A tyrosine on a loop of the target, a fungal glutathione peroxidase, marks the site addressed here. To one side lie a cysteine, a proline and another tyrosine, which offer a largely nonpolar surface, and around them are acidic and basic side chains. All structures and binding outcomes below are computed, and none comes from an assay.

Target sequence: MSAAKIVEDVIKANVIAVFSKSYCPYCTRVKKALPSLNQSSIKILELDEMSNGSELQNSLAEKTGQRSVPNIFINGTHVGGCDDFFAKQKSGEIEKLLKQ

Starting design, an 80-residue minibinder: GREREEERRFIIEVMRRAFRRRVERFRERGGGEEALEELRRKFREMLEDAREMPGLAEYLEEILEEYRKAMREAYRDLAR

In silico complex, binder last:
């Protein structure tokens, strides 16, 4: 299964999808905030622990223009990275995305 | 200030734990030369990412010190 297909399937199948690296402090911050969103459908892929992690990261960069992690999607919409997530949480946009 | 120092401590602690986890996995595999080469490769990936992340690049010297500590542990195990 291609990396692009895997990325698309994970994004489609989950309310929140986070593409992450286990050693990234910014990924850790986002992951710690996710429980407060009270969603049961959260998928986190630790790219540094997957044999196809580079291919997934390349596919994300092609799809979104963002190579960096965390790379966050809510209900299929690309949220962005760590700073984007918290800015949009503060503005209420995360809440709007979750209501889709 | 205090927020910047807390940020620094958080970043260094996450990186320290990540390096330690990799050394632990290296030990669990028996710590041979092949496992050491894989450990080196993973650490290079982690350092390259840190260099390219502006918030981490600022603390690169301290991250490198944690890397050196971890590598010294791994080399010590191999030499035994």
């Amino acid at each position: 299964m291609s990396a692009a297909k895997i990325v698309e399937d994970v994004i489609k199948a989950n309310v929140i999808a986070v593409f992450s690296k286990s050693y990234c402090p910014y990924c850790t911050r986002v992951k710690k905030a996710l429980p407060s969103l009270n969603q049961s459908s959260i998928k986190i892929l630790e790219l540094d622990e997957m044999s196809n992690g580079s291919e997934l990261q390349n596919s994300l960069a092609e799809k979104t223009g963002q190579r960096s992690v965390p790379n966050i999607f809510i209900n299929g919409t690309h949220v962005g990275g760590c700073d984007d997530f918290f800015a949009k949480q503060k503005s209420g946009e995360i809440e709007k995305l979750l209501k889709q | 200030g205090r927020e910047r120092e807390e940020e620094r401590r958080f970043i260094i602690e996450v990186m320290r734990r990540a390096f330690r986890r990799r050394v632990e996995r290296f030990r669990e595999r028996g710590g041979g030369e092949e496992a050491l080469e894989e450990l080196r490769r993973k650490f290079r990936e982690m350092l390259e990412d840190a260099r390219e992340m502006p918030g981490l690049a600022e603390y690169l010297e301290e991250i490198l010190e944690e890397y050196r500590k971890a590598m010294r542990e791994a080399y010590r195990d191999l030499a035994r």

In the starting model, binder helix 1 covers target Pro25 with Phe10, Ile11 and Val14, and meets target Tyr23 with Ala18. Its Glu7, Arg22 and Arg25 form salt bridges with target Arg29, Asp48 and Glu49, respectively. From binder helix 2, Met46 and Asp49 reach target Tyr23, and the following loop sets Met53 against target Cys24 and Leu56 against target Pro25 and Tyr26. Each candidate mutates the running best, initially this design, and is compared with it.

## Candidate 1: M53Q+G55E

M53Q+G55E is predicted to be affinity-reducing. In the binder loop, Met53 rests on target Cys24, whereas the polar Gln53 finds no lasting partner. Binder Glu55 lies against target Tyr26, which the glycine only grazes, but binder Leu56 loses its contact with that ring. The exchange of nonpolar packing for polar side chains may explain the result, though the two mutations are not separated. The starting design is retained.

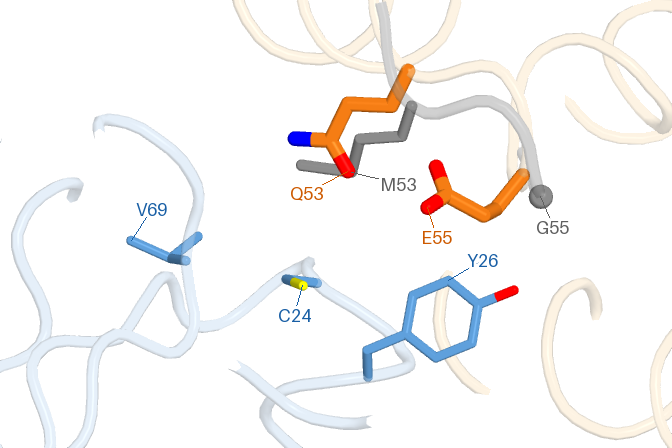
M53Q+G55E near target Cys24, Tyr26 and Val69, with old side chains in gray, new ones in orange and target residues in blue. Dashes in these pictures mark polar contacts in a single prediction; only those that persist from model to model count as bonds in the text.

## Candidate 2: R22T+L56F

With R22T+L56F, the binder is expected to be looser than the running best. On helix 1, the short, neutral Thr22 gives up the arginine's salt bridge to target Asp48. In the loop, Phe56 keeps the leucine's contact with target Pro25 but not with Tyr26. A new backbone hydrogen bond from binder Pro54 to target Tyr26 apparently does not compensate, and both mutations are dropped.

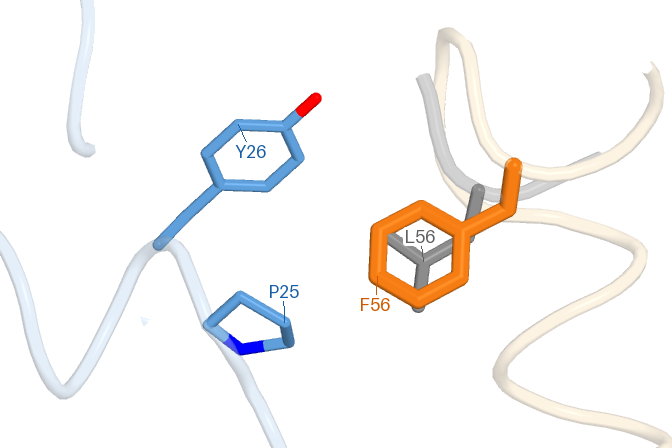
L56F beside target Pro25 and Tyr26.

## Candidate 3: E7K+F10W

Owing to E7K+F10W, the modelled complex weakens. Binder Glu7 in helix 1 pairs with target Arg29, while Lys7 shares the arginine's charge and holds no contact. Binder Trp10 still covers target Pro25 and Thr28 but lacks the phenylalanine's contact with Arg29. Both mutations thus disengage the same target residue, a plausible cause of the decline. Neither is kept.

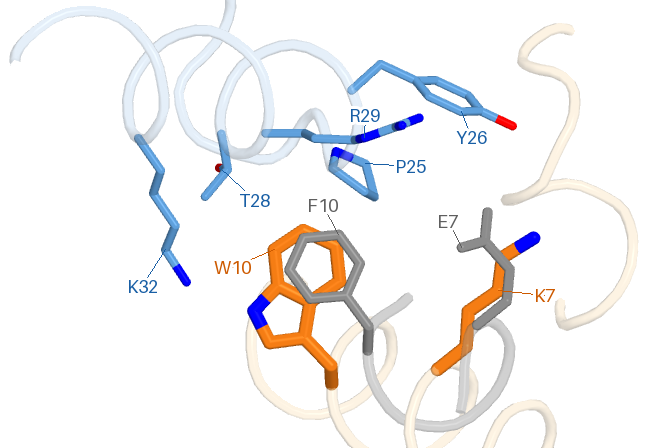
E7K+F10W with target Pro25, Tyr26, Thr28, Arg29 and Lys32.

## Candidate 4: V14K+L56Y

The prediction for V14K+L56Y is strongly affinity-reducing. Binder Val14 in helix 1 sits on target Pro25, but Lys14 lies against target Tyr23 instead. Binder Tyr56 trades the leucine's contact with target Tyr26 for packing against Tyr23 and a hydrogen bond to its backbone.

The whole binder shifts: its Met15 reaches target Tyr23 and its Glu45 bonds to target Ser54, while its Phe10 leaves target Arg29. The new contacts may simply reflect a rearrangement around side chains that suit the nonpolar patch poorly. The pair is discarded.

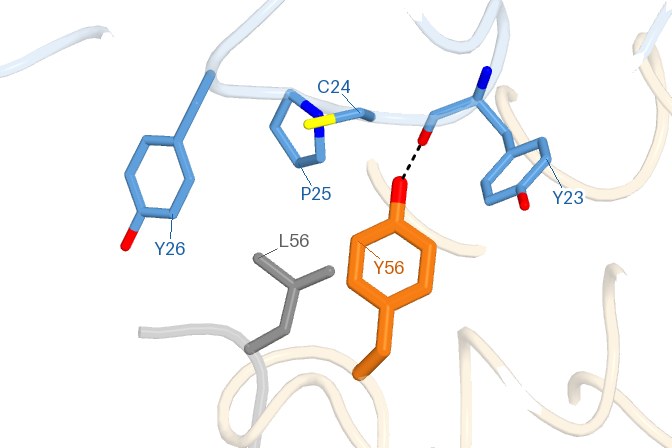
L56Y with target Tyr23, Cys24, Pro25 and Tyr26.

## Candidate 5: I12V+R51A

I12V+R51A gives a binder predicted to be tighter than the running best. Position 12 in helix 1 and position 51 in helix 2 have no persistent contact with the target before or after, so contacts do not explain the gain. An effect on the binder's own helices is possible. Both mutations are carried forward.

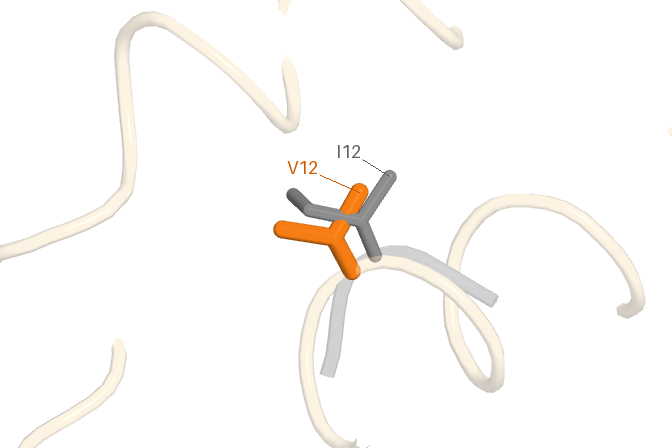
I12V, with no target residue near enough to draw.

## Candidate 6: I11L+R25Y

With I11L+R25Y, the computed complex weakens greatly. Both positions lie in binder helix 1. Leu11 keeps the isoleucine's contact with target Pro25 and adds Tyr26, which binder Leu56 now loses. Binder Tyr25 only brushes target Glu49, where the arginine forms a salt bridge, and the bridge that binder Arg22 makes to Glu49 in the running best also disappears. Leaving this carboxylate unpaired is a likely cost, although I11L may contribute. Neither mutation is adopted.

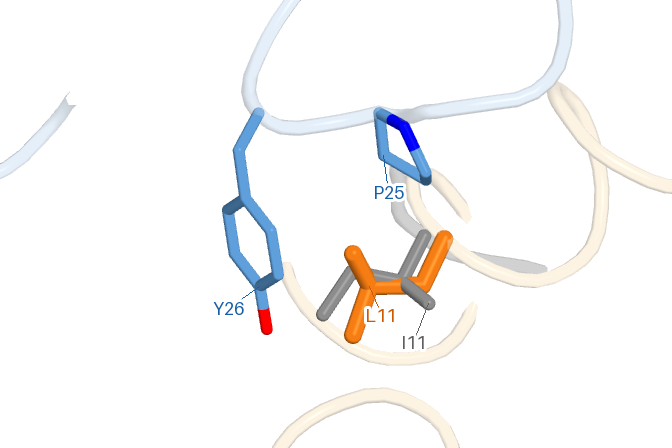
I11L beside target Pro25 and Tyr26.

## Candidate 7: R22K

R22K is computed to be affinity-reducing. Binder Arg22 in helix 1 pairs with both Asp48 and Glu49 of the target, whereas Lys22 pairs with Asp48 alone. Since the charge is unchanged, the result suggests that arginine's broad guanidinium group spans the neighbouring carboxylates better than lysine's amine. Arg22 stays.

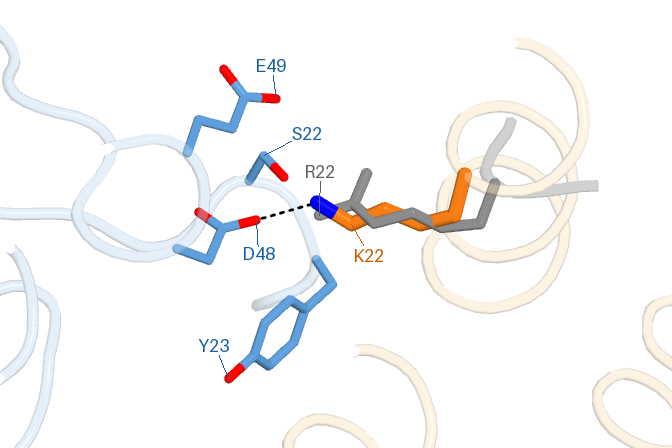
R22K with target Ser22, Tyr23, Asp48 and Glu49.

## Candidate 8: D49I

D49I leaves the binder far looser than the running best in the prediction. Binder Asp49 in helix 2 forms a salt bridge with target Lys21, and it both hydrogen-bonds to and rests against target Tyr23. Isoleucine can supply neither polar interaction. The mutant cannot be placed reliably on the target, so its contacts are unknown, and it is set aside.

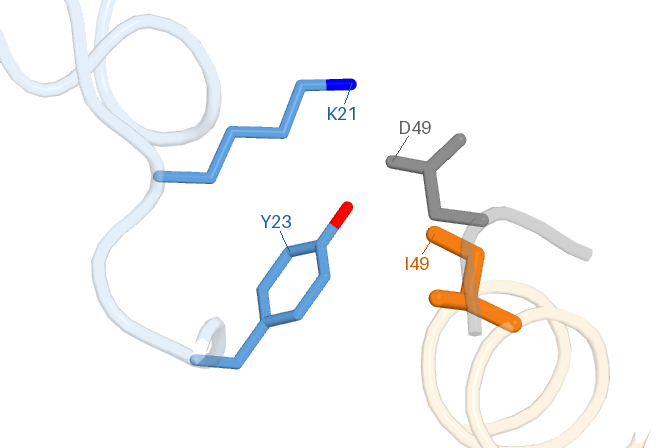
D49I with target Lys21 and Tyr23.

## Candidate 9: D49Q

Owing to D49Q, the predicted complex weakens sharply. Binder Gln49 preserves the hydrogen bond and packing with target Tyr23, but its link to target Lys21 becomes a hydrogen bond in place of a salt bridge. Together with D49I, this suggests that polarity alone is insufficient, and that the position needs aspartate's negative charge, its short reach or both. Asp49 is retained.

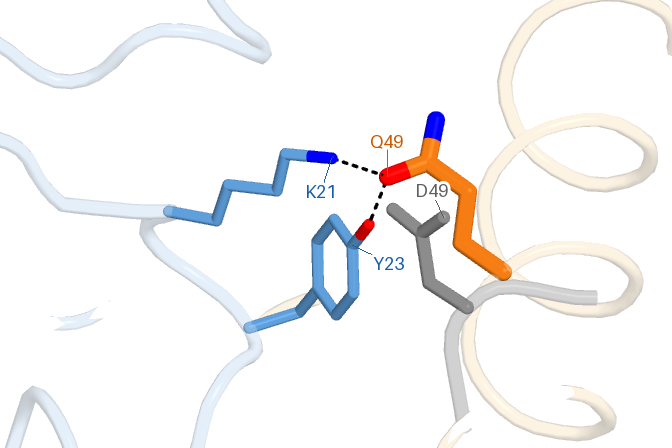
D49Q with target Lys21 and Tyr23.

## Candidate 10: A50L

A50L is predicted to be affinity-enhancing. Binder Ala50 in helix 2 makes no sustained contact, while the longer Leu50 reaches target Tyr23. The leucine probably buries more of the aromatic ring, complementing the polar interactions of binder Asp49 next door. A50L joins I12V+R51A in the running best.

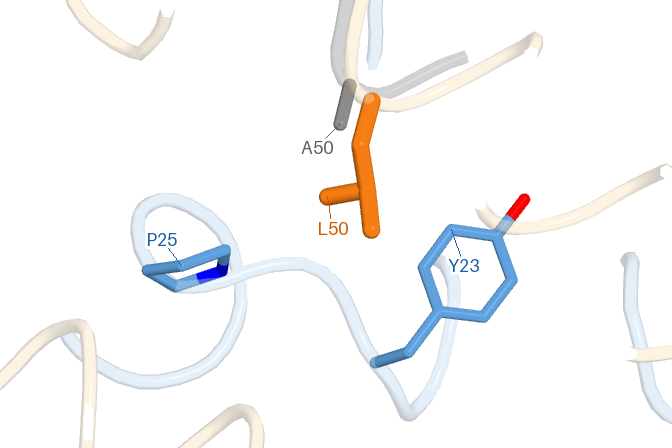
A50L near target Tyr23 and Pro25.

## Candidate 11: E33R

With E33R, the binder is expected to be on par with the running best. Neither glutamate nor arginine at this helix 2 position engages the target, which is consistent with a charge reversal having little effect. The mutation is not carried forward.

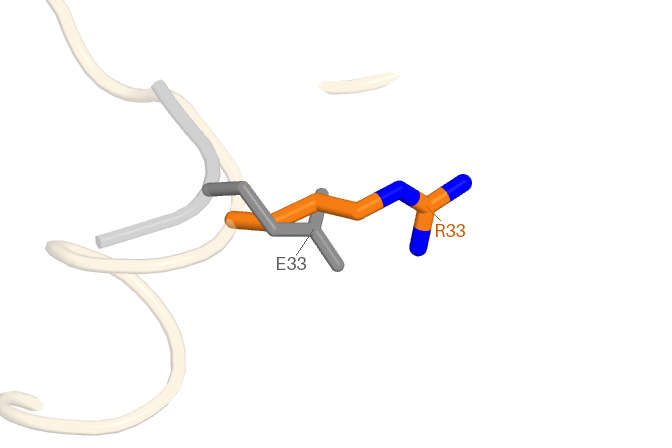
E33R, with no target residue close enough to appear.

## Candidate 12: K42R+L56F

Under K42R+L56F, the modelled complex becomes much weaker. In binder helix 2, Arg42 hydrogen-bonds to the backbone of target Asp48 just as Lys42 does. In the binder loop, Phe56 meets target Pro25 and Tyr26 just as Leu56 does. The contacts therefore leave the loss unexplained. L56F also appears in candidate 2, but again with a partner, so its share is uncertain. The running best is unchanged.

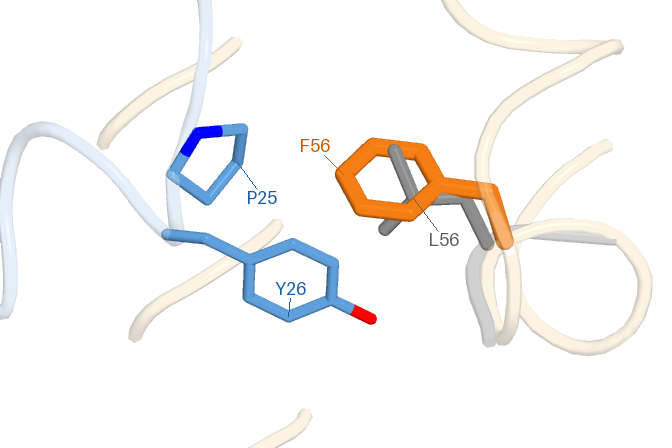
L56F next to target Pro25 and Tyr26.

## Candidate 13: M15V+G32D

The computed effect of M15V+G32D is affinity-enhancing. In the running best, Met15 of helix 1 touches target Tyr23 and Pro25, and the smaller Val15 keeps only Pro25. Binder loop position 32 has no stable target contact as either glycine or aspartate. No added contact accounts for the gain. A compact valine may be cheaper to immobilize than methionine, or aspartate may steady the loop, but neither is tested alone. Both are carried forward.

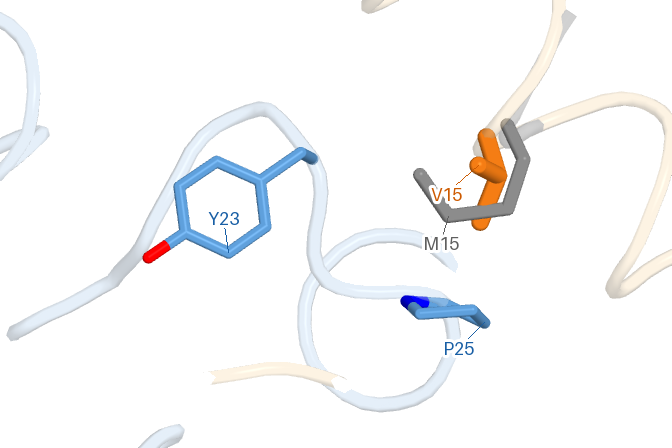
M15V near target Tyr23 and Pro25.

## Candidate 14: R21L+L56N

R21L+L56N yields a binder predicted to be looser than the running best. Binder Arg21 in helix 1 only skims target Ser22 and Glu49, and Leu21 engages neither. In the binder loop, Leu56 lies against target Tyr26, while the polar Asn56 hardly reaches that ring or Pro25. Elsewhere, binder Glu7 gains a hydrogen bond to target Tyr26, and binder Arg22 loses its bond to the backbone of target Asp48. Reduced nonpolar cover of Tyr26 is a plausible cost, and the pair is dropped.

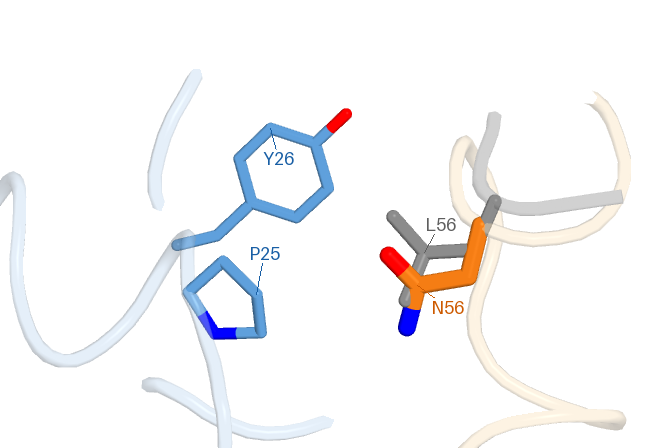
L56N beside target Pro25 and Tyr26.

## Candidate 15: R21L

With R21L alone, the modelled complex holds about as well as before. The marginal contacts with target Ser22 and Glu49 vanish again, as does the bond from binder Arg22 to the backbone of target Asp48. These losses appear tolerable, which points to L56N as the main liability in candidate 14. R21L is not adopted.

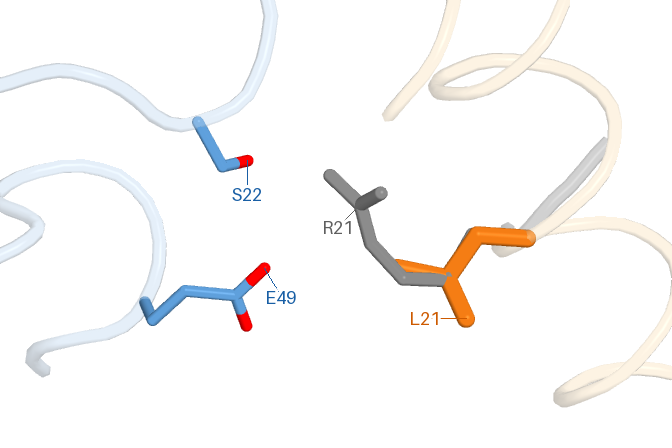
R21L near target Ser22 and Glu49.

## Candidate 16: M53W+L56F

M53W+L56F is predicted to reduce affinity greatly. In the binder loop, Trp53 keeps the methionine's contacts with target Tyr23 and Cys24 and adds Pro25, but Phe56 loses the leucine's hold on target Tyr26 and finds no other. Two bulky rings may crowd this short loop, though their separate effects are unknown. Met53 and Leu56 remain.

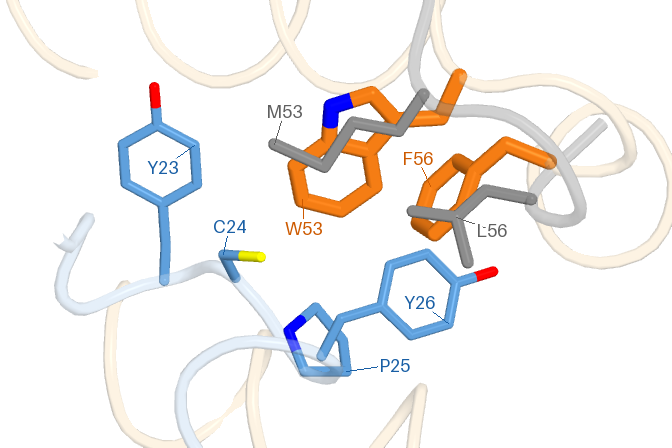
M53W+L56F with target Tyr23, Cys24, Pro25 and Tyr26.

## Candidate 17: M46L+D49W

With M46L+D49W, the binder is expected to be far looser than the running best. The mutations replace Met46 and Asp49 of binder helix 2, which both engage target Tyr23, and remove the charge that pairs with target Lys21. No dependable binding arrangement emerges. Loss of the aspartate could suffice, given D49I and D49Q, but M46L is not assessed separately. Both are discarded.

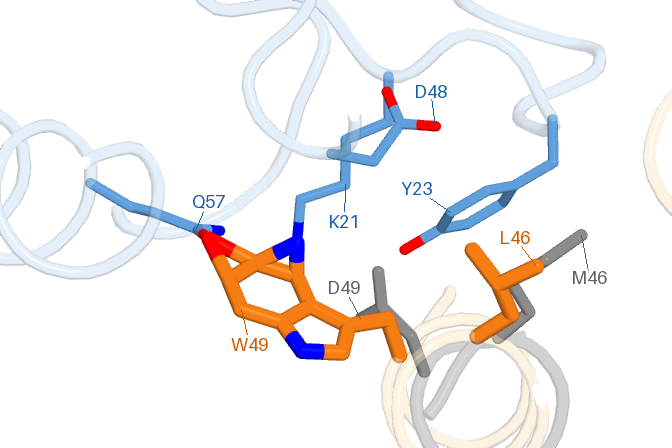
M46L+D49W with target Lys21, Tyr23, Asp48 and Gln57.

## Resulting design

The overall best is candidate 13, which carries I12V+M15V+G32D+A50L+R51A. It is predicted to bind far better than the starting design, and its interface is modelled with confidence.

Final sequence: GREREEERRFIVEVVRRAFRRRVERFRERGGDEEALEELRRKFREMLEDLAEMPGLAEYLEEILEEYRKAMREAYRDLAR

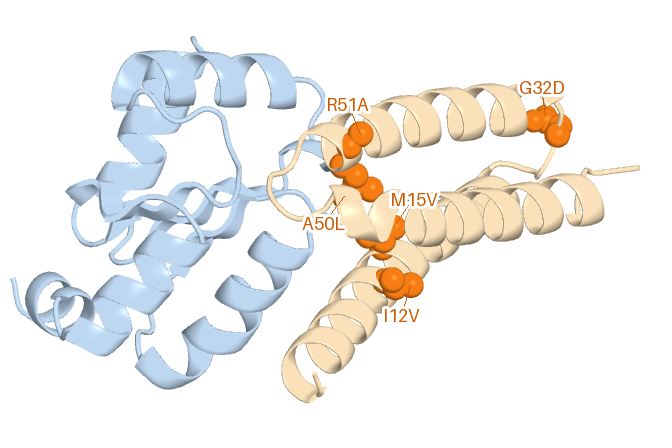
The final complex, with the target in pale blue, the binder in pale orange and side chains that differ from the start as orange spheres.

## What the target wants from a binder

Around target Tyr23, the predictions favor a charged anchor set among nonpolar side chains. Binder Asp49 pairs with target Lys21 and hydrogen-bonds to the tyrosine, and every candidate that replaces it fares far worse. Binder Ala18, Met46, Leu50 and Met53 surround the ring, with Leu50 the only gain traced to a single mutation.

Over target Pro25, the favored design places nonpolar Phe10, Ile11, Val14 and Val15. Its loop presents Met53 to target Cys24, and Leu56 and the Pro54 backbone to target Tyr26. At target Asp48 and Glu49, the predictions favor binder Arg22, which lysine does not match, alongside Arg25 and a hydrogen bond from Lys42 to the target backbone.

The predictions disfavor candidates that break these salt bridges, withdraw from target Arg29, put lysine at binder position 14, or place aromatic or polar side chains at binder positions 53 and 56, although most of that evidence comes from paired mutations. Binder positions 21 and 33 tolerate the changes tried. Added contacts alone are a poor guide, since several candidates gain them and still lose predicted affinity.